# Redesigning an antibody Fv against a DUF3168 domain-containing protein

The starting design was an antibody Fv that sat mainly against a helix near the N-terminus of its target, a DUF3168 domain-containing protein.

Target: MTIQSEVRAPLATALAGVTASVYQSPPETIIAPACVIVSDSPYMESTLINGAVTKVKINFIISAVVAYNNNAGALDGLEQLCIQILGAMPAGYVVGVVERPTIMNVGTGSFLMSDISVSTYYTQENN

Starting design: VH: QVQLQESGPGLVKPSETLSLTCTVSGFSVSKNYWHWVRQAPGKGLEWLGVIFSTGKTIYNTPFTSRLTISVDTSKNQFSLKLSSVTAADTAVYYCARADPIYFDHWGQGTLVTVSS VL: EIVLTQSPDFQSVTPKEKVTITCRASQSIYSNLHWYQQKPDQSPKLLIKHASTLLSGIPSRFSGSGSGTDFTLTINSLEAEDAATYYCQQGEELPFTFGQGTKLEIK

Predicted complex (target, then binder):
């Protein structure tokens, strides 16, 4: 069992249901609307470690990203995407805060984005 | 406690539309991930597609032009429509729930035969 | 799409013997491989998730191993009720895919 197969892949699959491109890491070229999964800081926090079991809290940022064309519709689009992301979280996830929208410029393109804090637990039996 | 049950006609004529419904009990269809999988007689399992709580669908590539999956939250059901069927679409059709990357609940399956 | 190849396609086995079924993925799927048992005229039943985690109620004679591209389902001391077709399934990416199946018969 691995964190990729039990945590990251299920999260990416669950988020495939939002009306956006899903990226498991920041891409060189982003196609908005987008949902980008990023490791948070701290990434892992130990909660229970003994001879039989290791348990960690794993923290992610999900960045909701929409195209920004200097219009009020971008904020509405971002808000709708954030609500979709919150509703798409798999069982066992805790949703934290949705940070304020910020503008990000990449090349000639502008984006409006918000970071969403989420976390879950991962348990592995020690052999 | 979570149960899935397929229903619909067992016989469909070629070129017509195959239509099935999955009734979900013990769990809300507006949550989780609802799939259709089929199995031709004597053959293996073939994934058809999924519908998410947002109403977004993702279909297996060969079916993108013929397949529609939809949900009816008032009846706690989700449905399959496969248009322009041929004898190759004869199969047992299963509805299934994923969590979210493996199938933890399956319907009992219903055979649909495509024949003149 | 990720192709899963099972081996063997068919095996006739004496009760109480050890059975090994393999599943090979066309690219790494880490541990995101799941095993199902399907008895005649029944729906598939999940046996093992995440390559090696047995579901509650599954007999301990079943075990799974592997990671990356090569995976194994093992039945230690086969029983008559284990006569069935076994499928592997990857959940790493959509579309989900299944192996072609391995049919076990009891001699």

Antibody residues are marked HC (heavy chain) or LC (light chain) and numbered sequentially along each; unmarked residues are the target's. The LC met Gln4 through Glu6, while the HC followed the helix from Pro10 to the loop at Val18 and reached Gln84. All structures and binding effects were computed, not measured.

## Mutant 1

Isoleucine went in place of HC Pro100, which touched Pro10, and glutamate in place of LC Ser31, which grazed the target's N-terminus. The mutant came out far ahead in the prediction and became the running best. HC Ile100 lay against Pro10, Thr13, Ala14 and Pro90, while LC Glu31 touched Met1 and hydrogen-bonded to Thr2 and Ser5. Fuller nonpolar packing, the polar bonds or both could explain the gain.

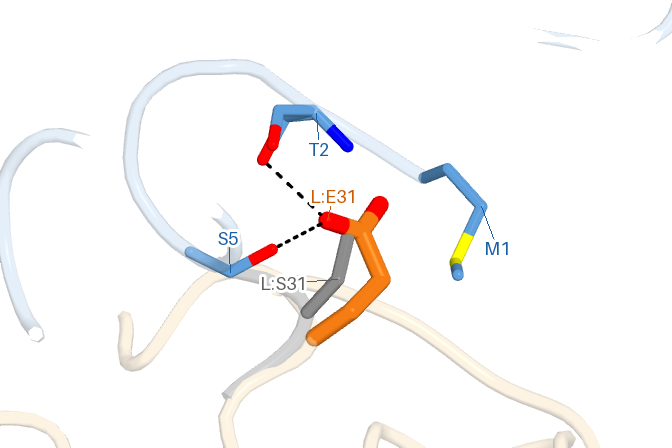
Glutamate in place of LC Ser31 near Met1, Thr2 and Ser5, with the old side chain gray, the new orange and the target blue. Dashes in these pictures mark polar contacts in a single prediction; a bond that most other predictions lack is treated as absent in the text.

## Mutant 2

Leucines went in place of HC Thr54, which hydrogen-bonded to the Gly17 backbone, and HC Ile58, which grazed Ala16. Serine replaced LC Glu92, a hydrogen-bond partner of Gln4. This combination ranked worse. HC Leu54 packed against Gln84, Gly87 and Ala88, and HC Leu58 stayed peripheral, but the bonds to Gly17 and Gln4 disappeared, perhaps outweighing the new packing.

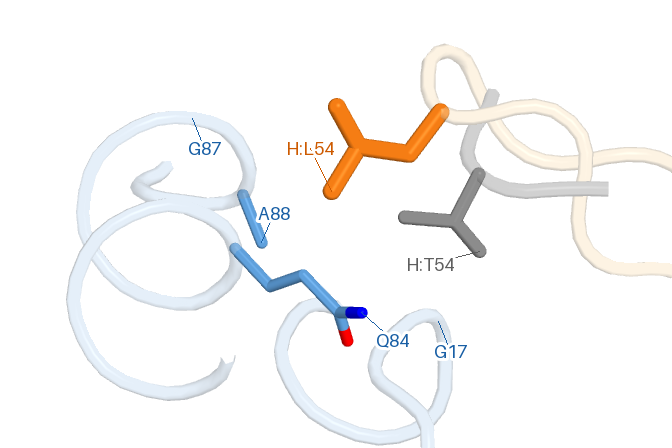
Leucine in place of HC Thr54 near Gly17, Gln84, Gly87 and Ala88.

## Mutant 3

Leucine in place of HC Ile58, beside Ala16, and serine in place of LC Glu92, bonded to Gln4, were tried as a pair. They were predicted to impair binding greatly. LC Leu94 gained contact with Thr13, but the Gln4 bond and LC Glu31's contact with Met1 were lost, possibly loosening that end of the interface.

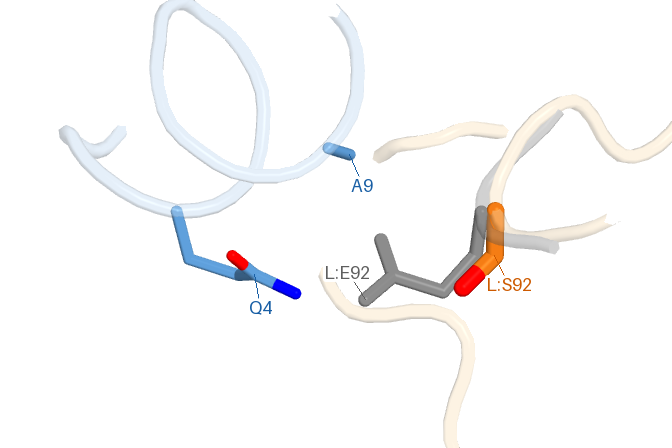
Serine in place of LC Glu92 near Gln4 and Ala9.

## Mutant 4

Asparagine went in place of HC Tyr33, which touched Ala14. HC Ile100, on the helix, and LC Glu31, at the N-terminus, reverted to proline and serine. The mutant fell far behind in the prediction. HC Asn33 made no lasting contact, the proline reached only Pro10 and the serine only Ser5, suggesting that too much interface had been surrendered.

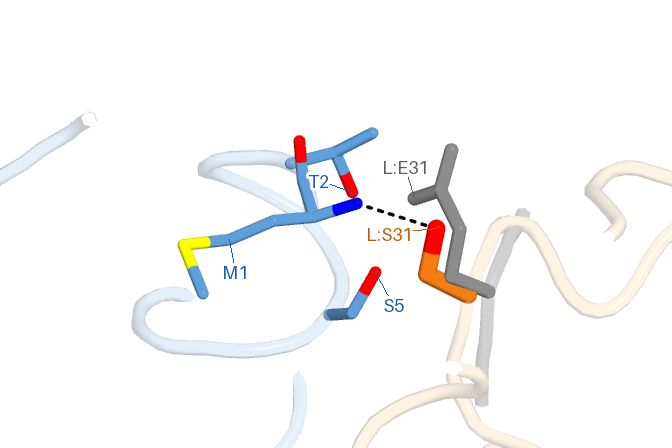
Serine in place of LC Glu31 near Met1, Thr2 and Ser5.

## Mutant 5

Tyrosine went in place of HC Lys56, which hydrogen-bonded to the backbone of Ala16 and Val18, and serine in place of LC Glu31, which held the N-terminus. The pair ranked far worse. Tyrosine rested on Gly17 and Thr19 without those bonds, and serine kept Ser5 but released Met1 and Thr2. Either loss may have mattered.

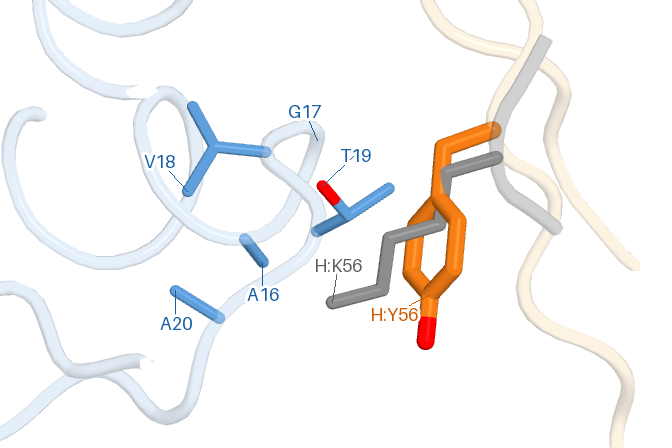
Tyrosine in place of HC Lys56 beside Ala16 through Ala20.

## Mutant 6

Lysines went in place of LC Tyr30, which lay against Gln4, and LC Gly91, which grazed Thr13. Predicted binding was severely impaired. No reliable binding arrangement emerged, so contacts could not explain why.

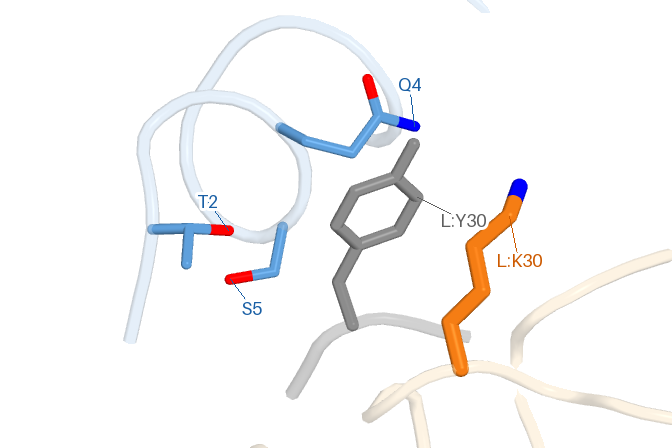
Lysine in place of LC Tyr30 near Thr2, Gln4 and Ser5.

## Mutant 7

Proline went in place of HC Ser53, which had no steady contact, leucine in place of HC Thr54, bonded to Gly17, and threonine in place of HC Ile101, which touched Pro10 and Thr13. The mutant ranked better and became the running best. HC Leu54 again reached Gln84, Gly87 and Ala88, HC Thr101 kept its predecessor's partners, and HC Pro53 stayed off the target. HC Phe52 added Ala14, and LC His50 added Ser5. Leucine plausibly suited the small residues of this second helix, though its contribution was not isolated.

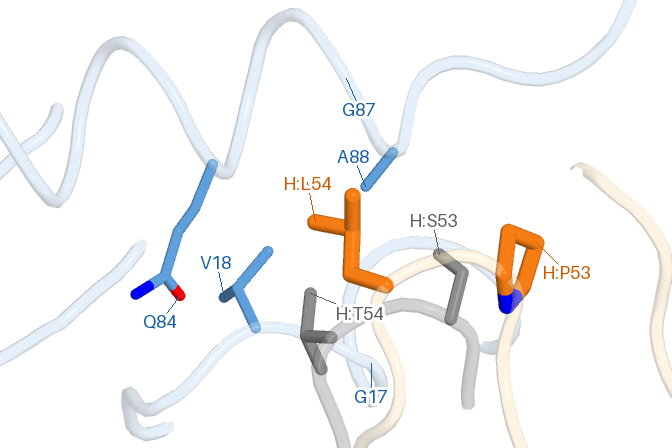
Leucine and proline in place of HC Thr54 and HC Ser53 near Gly17, Gln84, Gly87 and Ala88.

## Mutant 8

Valine went in place of HC Leu54, on that second helix, and tyrosine in place of LC Glu92, bonded to Gln4. In the prediction, this pair came out behind. Valine touched Gly17, Gly87 and Ala88 but missed Gln84, and tyrosine only brushed the target. LC Asn32 gained a bond to Gln4, while LC Glu31 lost its bond to Ser5. Valine's shorter reach may have contributed.

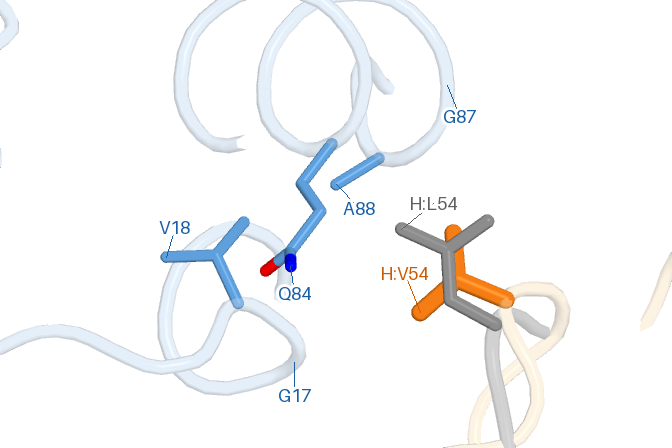
Valine in place of HC Leu54 near Gly17, Gln84, Gly87 and Ala88.

## Mutant 9

Glutamate went in place of HC Phe52, which covered Ala14, Ala16 and Gly17. Valine replaced HC Ile100, between Pro10 and Pro90, and alanine replaced LC Tyr30, beside Gln4. The result ranked far worse and could not be placed with confidence. Smaller side chains and a charge facing nonpolar surface were plausible causes.

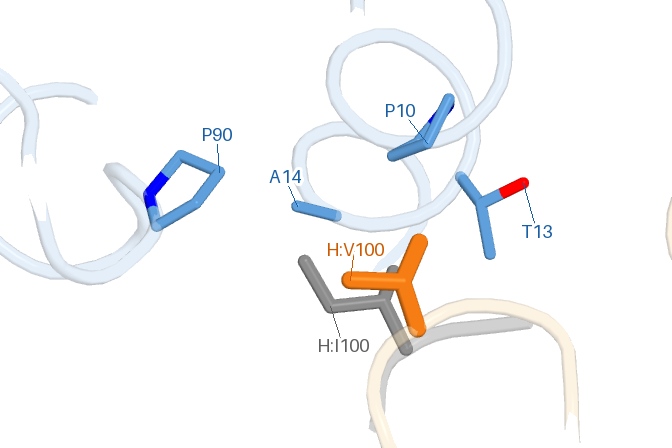
Valine in place of HC Ile100, laid onto the earlier design's pose, near Pro10, Thr13, Ala14 and Pro90.

## Mutant 10

Proline and leucine went in place of HC Ile100 and HC Thr101, which shared Pro10 and Thr13, and serine in place of LC Glu31, at the N-terminus. These mutations were predicted to impair binding sharply. No dependable pose remained, perhaps because both mutations from mutant 1 had been undone.

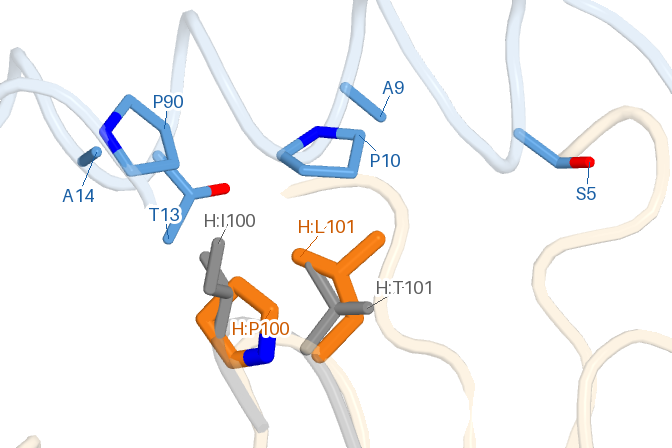
Proline and leucine in place of HC Ile100 and HC Thr101 near Pro10, Thr13, Ala14 and Pro90.

## Mutant 11

Asparagines went in place of HC Lys56, bonded to Ala16 and Val18, and LC Glu31, bonded to Met1 and Ser5. Phenylalanine replaced HC Thr101, on Pro10 and Thr13. The prediction put this mutant far behind. Its placement was uncertain, but asparagine may have been too short to preserve those bonds.

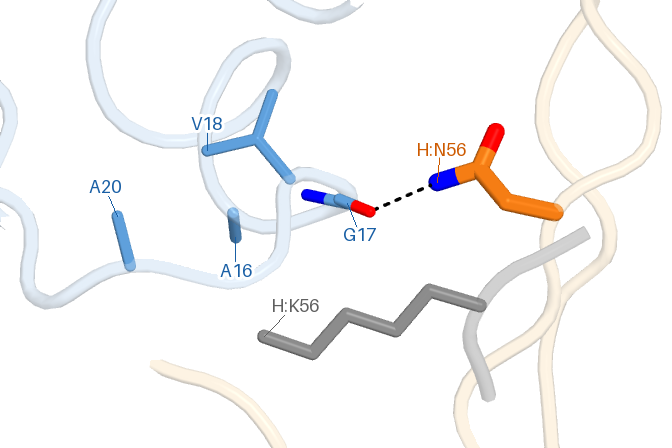
Asparagine in place of HC Lys56 near Ala16, Gly17, Val18 and Ala20.

## Mutant 12

Valine went in place of HC Leu54, glycine in place of HC Ile100 and serine in place of LC Glu31. The old residues touched the second helix, first helix and N-terminus, respectively. This mutant ranked far worse, with no trustworthy pose. Shortening all three probably removed too much contact surface.

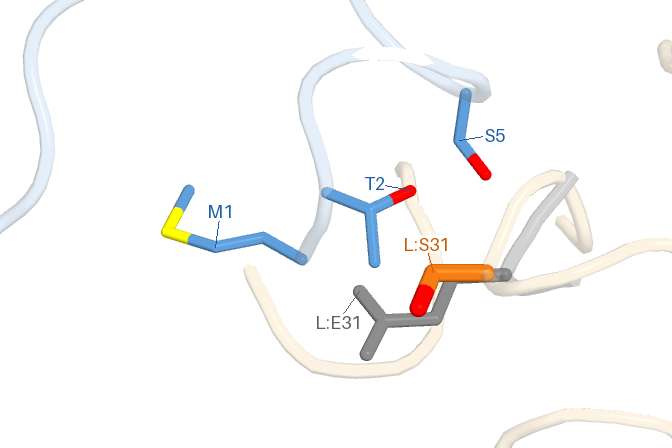
Serine in place of LC Glu31 near Met1, Thr2 and Ser5.

## Mutant 13

Leucine in place of HC Ile58, beside Ala16, and serine in place of LC Glu92, bonded to Gln4, were tried on the current running best. They were predicted to improve binding and were carried forward. Leucine still grazed Ala16 and serine made no steady contact, but LC Asn32 now hydrogen-bonded to Gln4. That bond may explain the contrast with mutant 3, although HC Phe52 lost Ala14 and LC Glu31 lost its Ser5 bond.

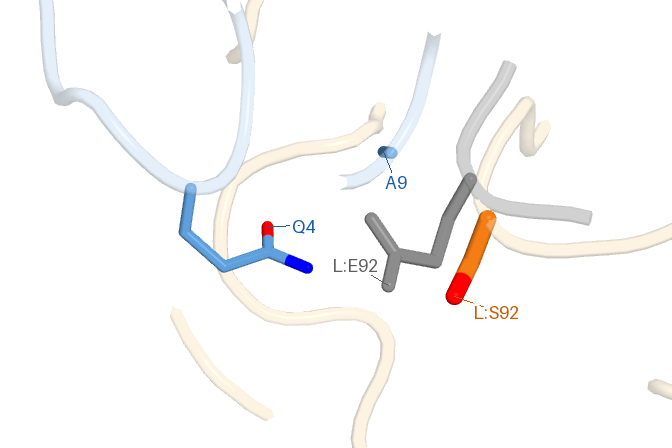
Serine in place of LC Glu92 near Gln4 and Ala9.

## Mutant 14

Arginine went in place of HC Phe52, on Ala16 and Gly17, asparagine in place of HC Leu54, on the second helix, and threonine in place of LC Asn32, on Gln4 and Ser5. The mutant came out far behind in the prediction. Its contacts were unresolved, but polar groups probably suited the HC packing sites poorly.

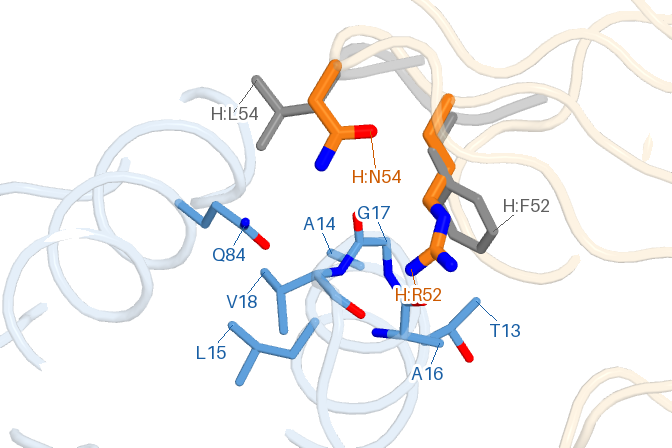
Arginine and asparagine in place of HC Phe52 and HC Leu54, laid onto the earlier design's pose, near Thr13 through Val18 and Gln84.

## Mutant 15

Tryptophan went in place of HC Ile100, which touched Pro10, Thr13, Ala14 and Pro90, and serine in place of LC His50, which engaged Ser5 and Glu6. The pair ranked far worse and yielded no reliable pose. Tryptophan may have been too bulky, or serine too small.

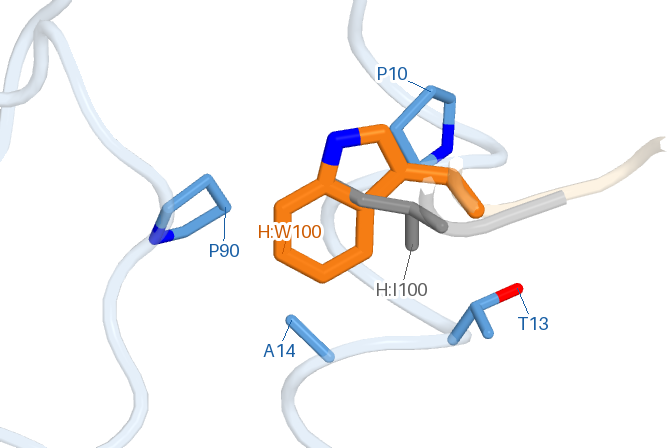
Tryptophan in place of HC Ile100 near Pro10, Thr13, Ala14 and Pro90.

## The final design and the target's preferences

Mutant 13 was best overall, ranking far better than the start, with a confidently predicted interface. It carried HC Pro53, Leu54, Leu58, Ile100 and Thr101, together with LC Glu31 and Ser92.

Final design: VH: QVQLQESGPGLVKPSETLSLTCTVSGFSVSKNYWHWVRQAPGKGLEWLGVIFPLGKTLYNTPFTSRLTISVDTSKNQFSLKLSSVTAADTAVYYCARADITYFDHWGQGTLVTVSS VL: EIVLTQSPDFQSVTPKEKVTITCRASQSIYENLHWYQQKPDQSPKLLIKHASTLLSGIPSRFSGSGSGTDFTLTINSLEAEDAATYYCQQGSELPFTFGQGTKLEIK

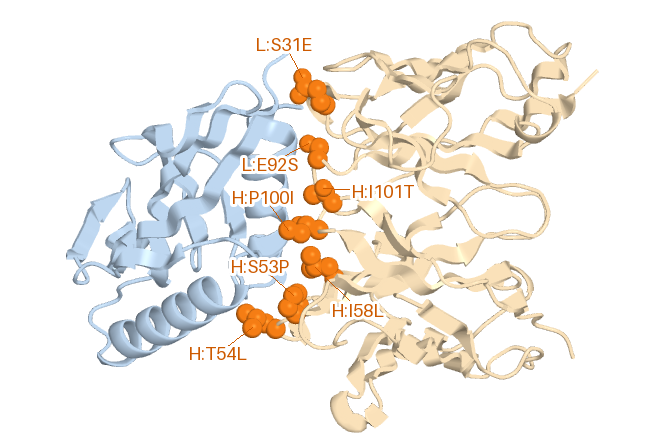
The final complex, with the target pale blue, the binder pale orange and changed side chains as orange spheres.

The predictions favored nonpolar packing on the helices: isoleucine at HC 100, leucine at HC 54 and aromatic rings at HC 33 and 52, with threonine accepted at HC 101. At the edges they favored polar partners: HC Lys56 for the backbone of Ala16 and Val18, LC Glu31 for the N-terminus, and LC Tyr30, Asn32 and His50 around Gln4 through Glu6.

They disfavored combinations that shrank or greatly enlarged HC Ile100, put a charge at HC 52, replaced HC Lys56 or LC Glu31, or left Gln4 without a hydrogen bond. Because mutations came in groups, these preferences remain inferences, and the same pair could rank worse in one background and better in another.